A proline at the start of a helix marked the binding site on the target, a YCII-related domain-containing protein from Alphaproteobacteria. The binder was a two-helix minibinder of 88 residues. All structures and binding outcomes described here were predicted by computer, and none was measured.

Target sequence: MLFSVLIYASEDFIDALSPEEHSALLKKHGAFHEHTKANRNFAAATKLMSTGTSVTVSKDSEDFVVTDGPFAETKEQFMGFYLLDCATLEEAIEAVKILPLDHGRIEIRPVEFFEGADFKNAERMVINAS

Starting binder: NEIEEELIELLEMIEDQYDTFRFQMYFIMEMLRRFYKYNERNGDDDDEEEEEVAEELEELMEELEEKLEELIELMEEYMELLEELENQ

Computed backbone of the complex, before any changes:
């Protein structure tokens, strides 16, 4: 069964971390990746750039409106997600305990529908410079 | 045939190991990017932080080398099995 692992954290708090603190956070994500790969649970990972790079598209009457930033100001921002293929929700919960939870929250939600396509460059992993 | 099935399994293992290697590369790049950003804010006066980053980088590079060695071993197994199939 496919589960979404939705990661929320404060961008301001993450930006304030020292290099050592940030490296410790990344090591937990590395451990999670290795664990879920070894157990054949890993399906996908996405890390988003900051909310400062986003735009929001909406419709006001008949017009499309494009505004800078996320659709709302929040205490914690959506940082990215994993997709896990697990036999049970309990298996997904146990895997998620590896992730850094000190300064954010993770919502696990079953996926109703998933379809993926190959990237244009036939890459399995896309890394953009920022 | 059994050899062909083993080749398919090895290719899947090679793909997974390659993904793991590239994921580790991403962590190293992200750690370096954050360190450069930190130095721009705080200048070069934080020698203790530089030393801590260097120690972490060394650790990550050792892990990267291990992942690369494992990838090479899988590729060697694939080549040996492919040669075995061609000799049938």
């Amino acid at each position: 069964m496919l589960f979404s692992v939705l990661i929320y954290a404060s961008e301001d708090f993450i930006d304030a971390l020292s290099p050592e603190e940030h490296s410790a956070l990344l090591k937990k994500h590395g451990a999670f990746h290795e664990h879920t790969k070894a157990n054949r649970n890993f399906a996908a990972a996405t890390k988003l750039m900051s909310t400062g790079t986003s735009v929001t598209v909406s419709k006001d009457s008949e017009d499309f409106v494009v505004t800078d930033g996320p659709f709302a100001e929040t205490k914690e921002q959506f940082m990215g997600f994993y997709l896990l293929d697990c036999a049970t929700l309990e298996e997904a919960i146990e895997a998620v305990k590896i992730l850094p939870l000190d300064h954010g929250r993770i919502e696990i939600r079953p996926v109703e529908f998933f379809e993926g396509a190959d990237f244009k460059n036939a890459e399995r992993m896309v890394i953009n410079a920022s | 045939n059994e050899i062909e099935e083993e080749l398919i399994e090895l290719l899947e293992m090679i793909e997974d190991q390659y993904d793991t290697f590239r994921f580790q590369m991403y962590f190293i790049m992200e750690m370096l990017r954050r360190f450069y950003k930190y130095n721009e804010r705080n200048g070069d006066d934080d020698d203790e932080e530089e030393e801590e980053v260097a120690e972490e980088l060394e650790e990550l590079m050792e892990e990267l080398e291990e992942k690369l060695e494992e990838l090479i071993e899988l590729m060697e197994e694939y080549m040996e099995l492919l040669e075995e199939l061609e000799n049938q």

Each trial modified the incumbent, the best design up to that point. Substitutions always refer to the binder.

## Trial 1: D19R, F23L, Y26A

In helix 1, Asp19 formed salt bridges with target Lys37 and Arg124, Phe23 packed against target His33, and Tyr26 against target Ile127. Together, the substitutions were predicted to make binding worse. The variant could not be placed reliably. Charge repulsion and lost aromatic packing were both plausible causes.

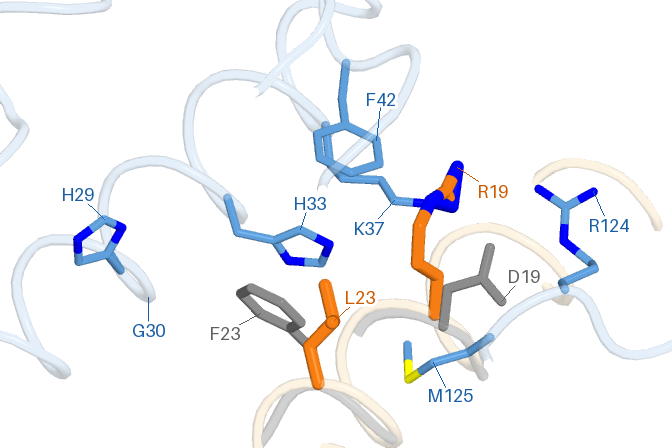
D19R and F23L laid onto the incumbent's pose near target His33, Lys37 and Arg124, with old side chains gray, new ones orange and target residues blue. In every panel, a dashed line is a polar contact in that particular model; the text counts only contacts that most of the models share.

## Trial 2: F23S

Phe23, which lay against target His33, became serine. Per the model, this probably impaired recognition, and no dependable binding geometry emerged. A small polar side chain presumably could not replace the ring's packing surface.

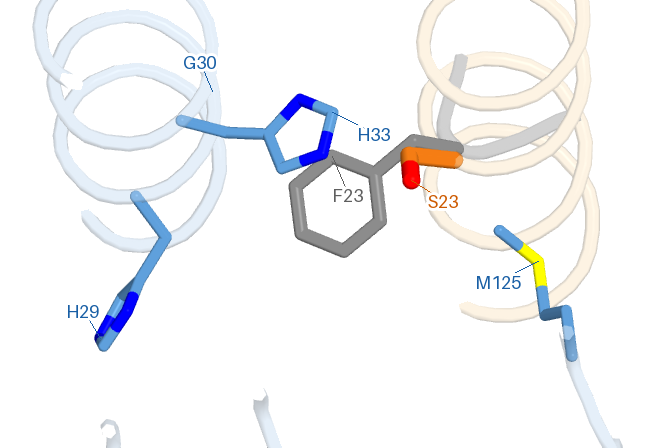
F23S laid onto the incumbent's pose near target His29, Gly30 and His33.

## Trial 3: E15V, T20K, F23E

Glu15 grazed target Arg124, Thr20 grazed target His33 and Glu34, and Phe23 packed on that histidine. With these substitutions, the modelled binder held the target less firmly. Its placement was again uncertain. Losing Phe23 could have sufficed, although the other changes may have contributed.

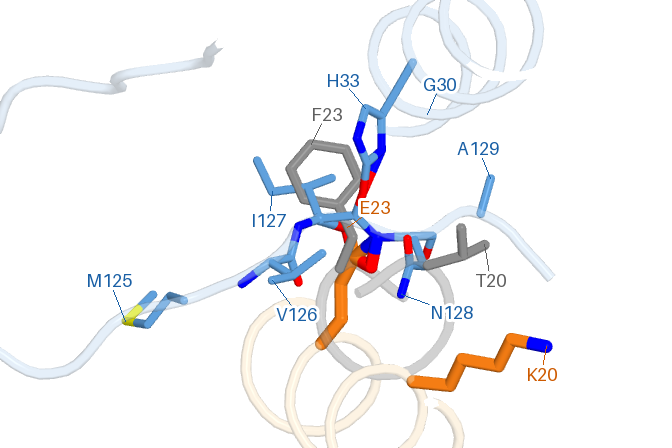
F23E and T20K near target Gly30, His33 and Met125.

## Trial 4: R33F

Arg33, in helix 1, only brushed target Ser130. The variant's predicted binding was on par with the incumbent's. Phe33 found no lasting partner, suggesting a peripheral position, and binder Asp19 lost its salt bridge to target Arg124 without evident cost.

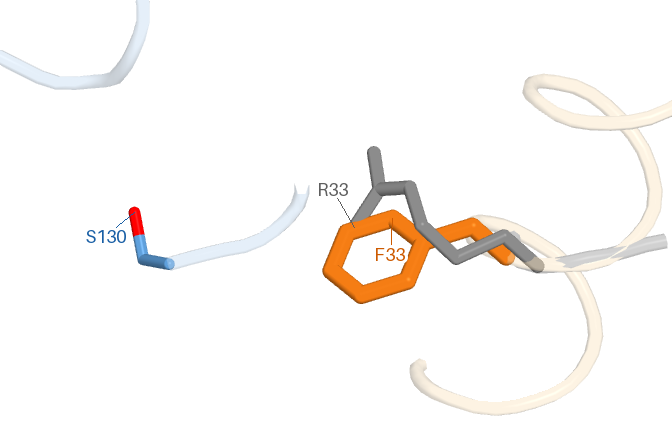
R33F near target Ser130.

## Trial 5: R34H

Arg34, in helix 1, hydrogen-bonded to the backbone of target Ile14 and Leu17, packed on Asp15 and His22, and formed a salt bridge with Asp15. Predicted binding moved upward, and R34H was carried forward. His34 gave up the salt bridge and the Ile14 bond but kept the rest and added packing on Leu17. Binder Tyr38 gained contact with target Leu17 and Ser18. The compact ring probably allowed a closer fit against this loop.

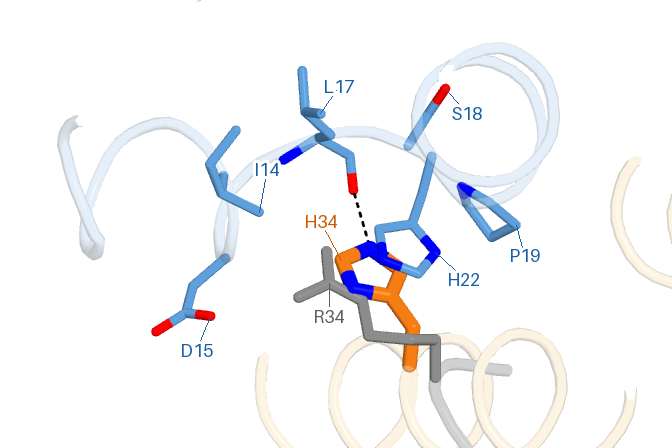
R34H near target Asp15, Leu17 and His22.

## Trial 6: E30D, H34T, K37W

Binder Glu30 packed on target Leu26 and paired with Lys47, His34 lay against the target's Leu17 loop, and binder Lys37 had no stable contact. The substitutions made no appreciable difference to predicted binding. Asp30 kept the salt bridge and hydrogen-bonded to target His22, Thr34 only skimmed that residue, and Trp37 remained unengaged. Binder Tyr38 lost its packing, perhaps offset by new contacts from binder Thr20 and Met31.

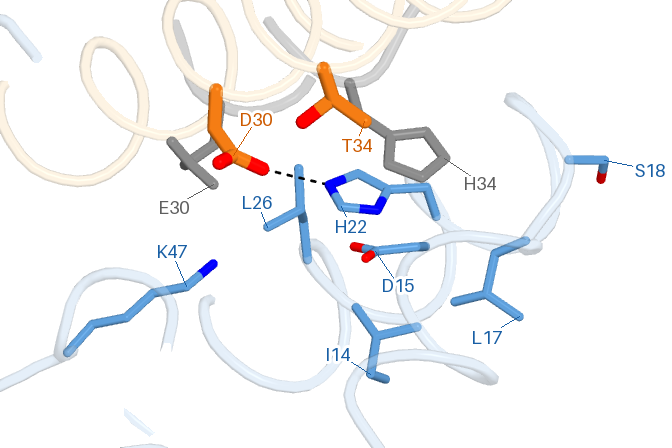
H34T and E30D near target Leu17, His22, Leu26 and Lys47.

## Trial 7: R22Q, E52D, E56N

Arg22 paired with target Glu123 and packed on Met125. In helix 2, Glu52 sat near the like-charged target Glu20, while Glu56 hydrogen-bonded to target Ser23 and paired with Lys27. According to the model, recognition probably remained intact. Gln22 kept the packing, Asp52 still faced Glu20, and Asn56 hydrogen-bonded to Lys27, which regained a salt bridge with binder Glu59. The original ion pairs thus appeared replaceable.

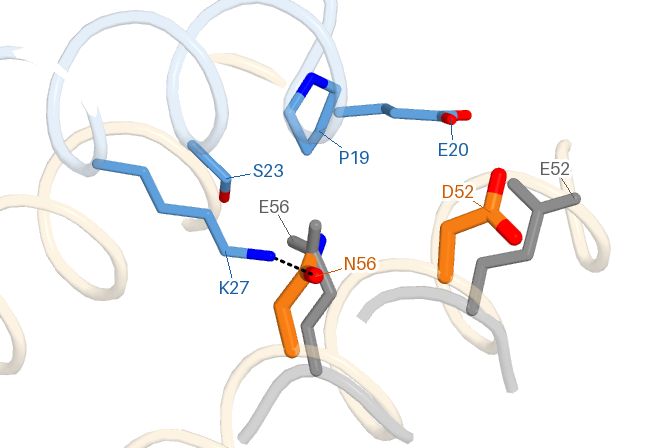
E56N and E52D near target Glu20, Ser23 and Lys27.

## Trial 8: L11A

Leu11, early in helix 1, had no persistent contact with the target. With L11A, the binder was predicted to hold just as firmly. Ala11 was equally detached, so the larger side chain probably contributed little to binding.

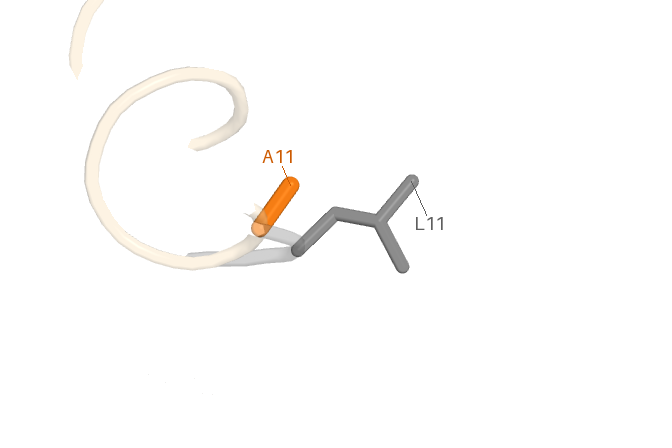
L11A, with no target residue close enough to be drawn.

## Trial 9: E15N

Binder Glu15 made only glancing contact with target Arg124. The variant was likely level with the incumbent in modelled affinity. Asn15 made no regular contact, implying that the charge had mattered little.

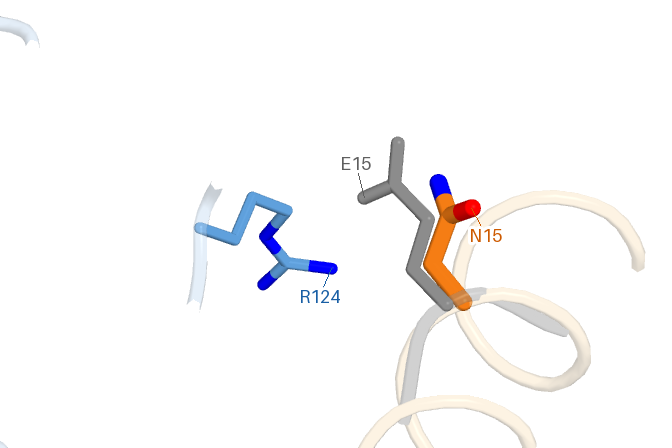
E15N near target Arg124.

## Trial 10: D19Y, E30S, E52Y

Asp19 formed salt bridges with target Lys37 and Arg124, Glu30 engaged target Leu26 and Lys47, and Glu52 lay near target Glu20. Predicted binding shifted downward. Tyr19 packed on target Arg124 and Met125, Ser30 retained only Leu26, and Tyr52 covered Pro19, Glu20 and Ser23. The added packing may not have repaid the combined loss of salt bridges.

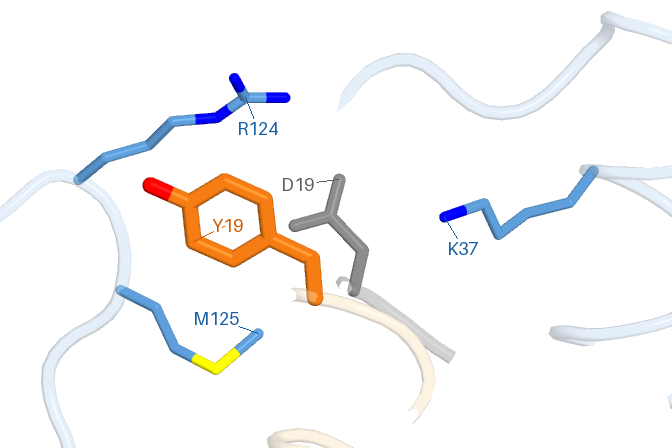
D19Y near target Lys37, Arg124 and Met125.

## Trial 11: F35A

Phe35, in helix 1, rested on target Pro19. F35A left predicted binding essentially unchanged. Ala35 still reached the proline, suggesting that a methyl group was enough here.

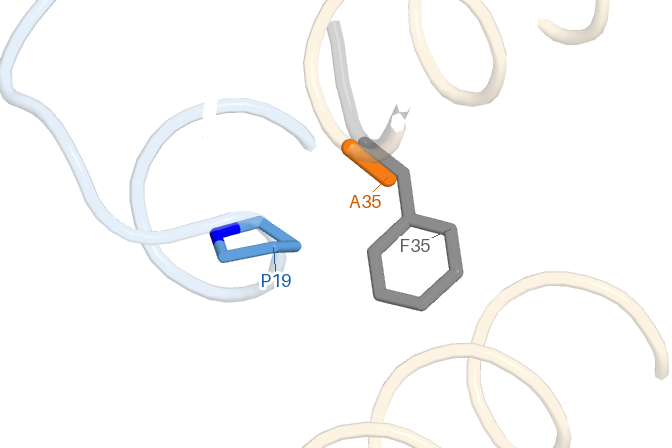
F35A near target Pro19.

## Trial 12: F23L, Y26Q, R41P

Phe23 packed on target His33 and Tyr26 on target Ile127, while Arg41 lay against target Asp15 and hydrogen-bonded to its backbone. The model indicated that recognition was probably impaired, and it gave no trustworthy arrangement of the complex. Loss of the rings or distortion of helix 1 by proline could each have been responsible.

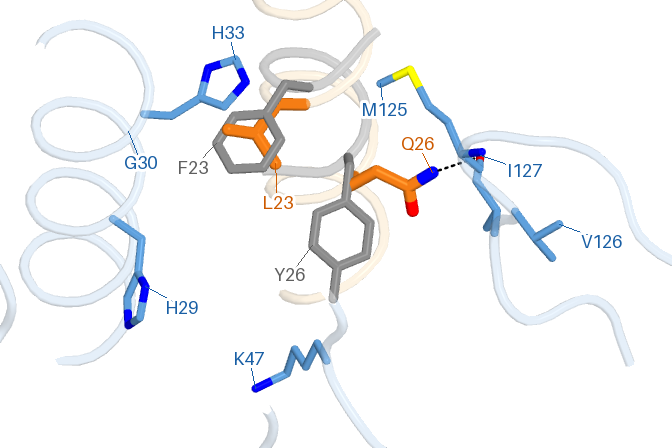
F23L and Y26Q near target His33, Lys47 and Ile127.

## Trial 13: L11A, E15N, L60F

Neither Leu11 nor Leu60, in helix 2, contacted the target consistently, and Glu15 grazed target Arg124. With all three substitutions, the modelled binder held the target more firmly and became the incumbent. Phe60 packed on target Leu26 and Lys27, Asn15 packed on Ile127 and hydrogen-bonded to its backbone, and Ala11 brushed Ala129. Because L11A and E15N had each been neutral, the ring's added nonpolar contact was the likeliest cause, although L60F was never tested alone and the three may have cooperated.

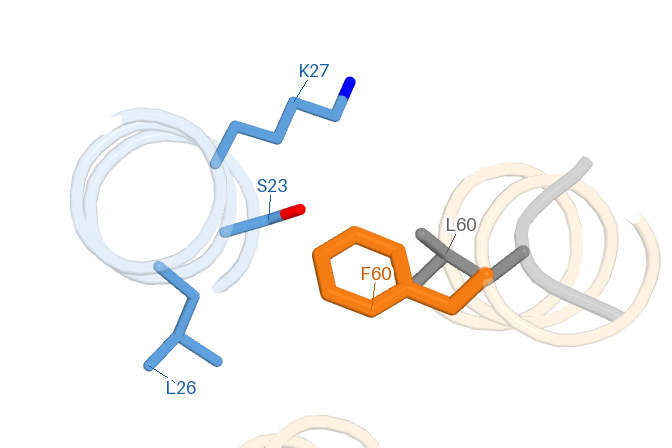
L60F near target Ser23, Leu26 and Lys27.

## Trial 14: V53Y

Val53, in helix 2, packed on target Pro19. Predicted affinity remained comparable to the incumbent's. Tyr53 met the same proline and no new partner, which may explain why its extra bulk brought no gain.

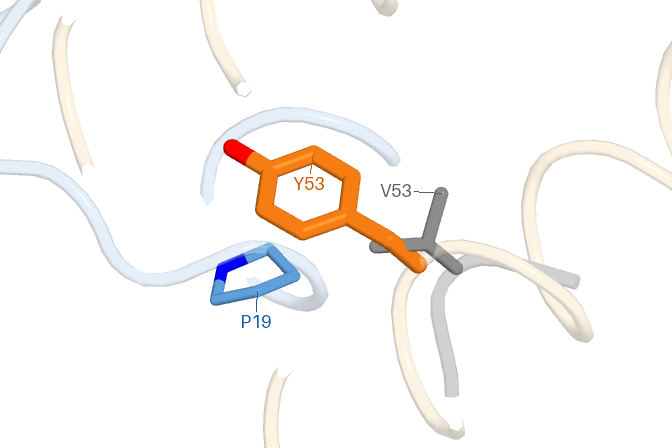
V53Y near target Pro19.

## Trial 15: Y78F

Tyr78, late in helix 2, had no sustained contact with the target. Removing its hydroxyl sent predicted binding downward. Phe78 also stayed clear of the target, and the binder gained contacts elsewhere with target Ile127 and Lys47. The contacts did not explain the decline.

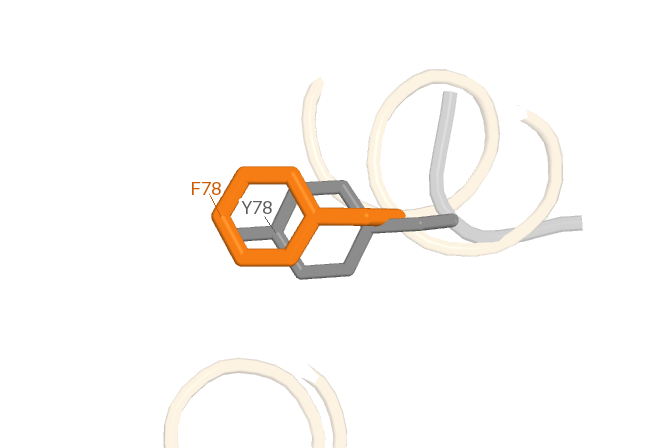
Y78F, with no target residue close enough to be drawn.

## Trial 16: F27L, E56F, L82N

Phe27 packed on target Leu26, His29 and Gly30, Glu56 engaged target Ser23 and Lys27, and Leu82 made no stable contact. The substitutions were predicted to make binding better, and all were kept. Leu27 retained only Leu26, Phe56 packed on target Ser23 and Ala24, and Asn82 remained free. Binder Phe23 exchanged target Ala45 for Tyr82. A ring lying over small helix residues may have outperformed the polar contacts, but no substitution was isolated.

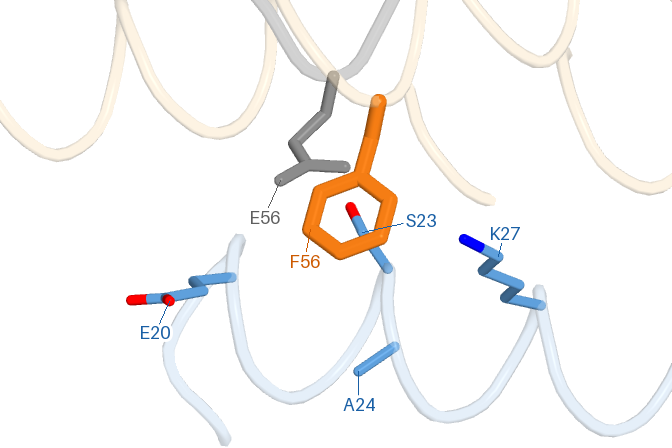
E56F near target Ser23, Ala24 and Lys27.

## Trial 17: D16W, F23Y, M75I

Asp16 paired with target Lys37, Phe23 packed on target His29, His33 and Tyr82, and Met75, in helix 2, had no lasting contact. Per the model, the changes probably impaired recognition. Trp16 traded the salt bridge for packing on target Arg40, and Ile75 stayed unengaged. Tyr23 kept His33, hydrogen-bonded to Tyr82 and packed on Gly30 in place of His29. Either the lost ion pair or the shifted ring could have been responsible.

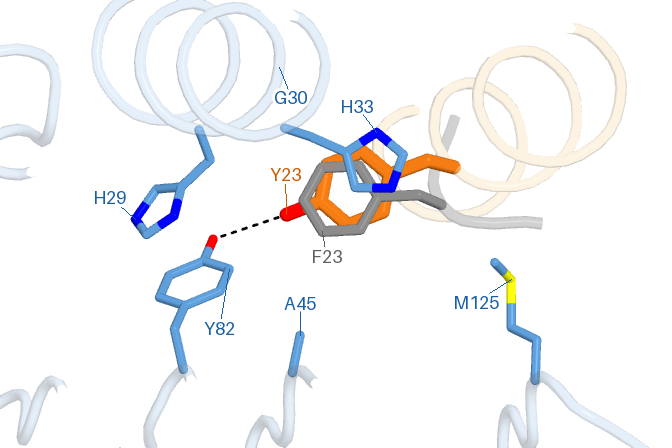
F23Y near target His29, Gly30, His33 and Tyr82.

## Final design and target preferences

The best design came from trial 16 and carried L11A, E15N, F27L, R34H, E56F, L60F and L82N. Its interface was modelled with confidence, and its predicted binding was far better than that of the starting binder.

Final binder: NEIEEELIELAEMINDQYDTFRFQMYLIMEMLRHFYKYNERNGDDDDEEEEEVAEFLEEFMEELEEKLEELIELMEEYMELNEELENQ

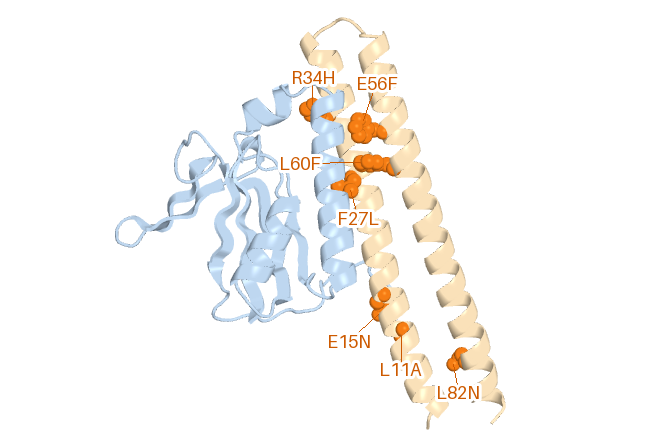
The final complex, with the target pale blue, the binder pale orange and the substituted side chains as orange spheres.

The predictions favored phenylalanine at binder position 23, against target His29, His33 and Tyr82. Every variant that replaced it fared worse, although only serine was tested alone. At position 34, they preferred histidine to arginine beside the target's Leu17 loop, with threonine tolerated alongside other changes. Phenylalanines at 56 and 60, covering target Ser23, Ala24, Leu26 and Lys27, each arrived in an improved combination. Positions 35 and 53 accepted small or aromatic side chains against target Pro19, and positions 22 and 33 did not appear to need arginine.

The predictions argued against replacing Phe23 or removing the hydroxyl of Tyr78, which packed on target Ile127 in the final design. More tentatively, they favored keeping acids at 16, 19 and 30, near the target's basic residues, and avoiding proline within helix 1.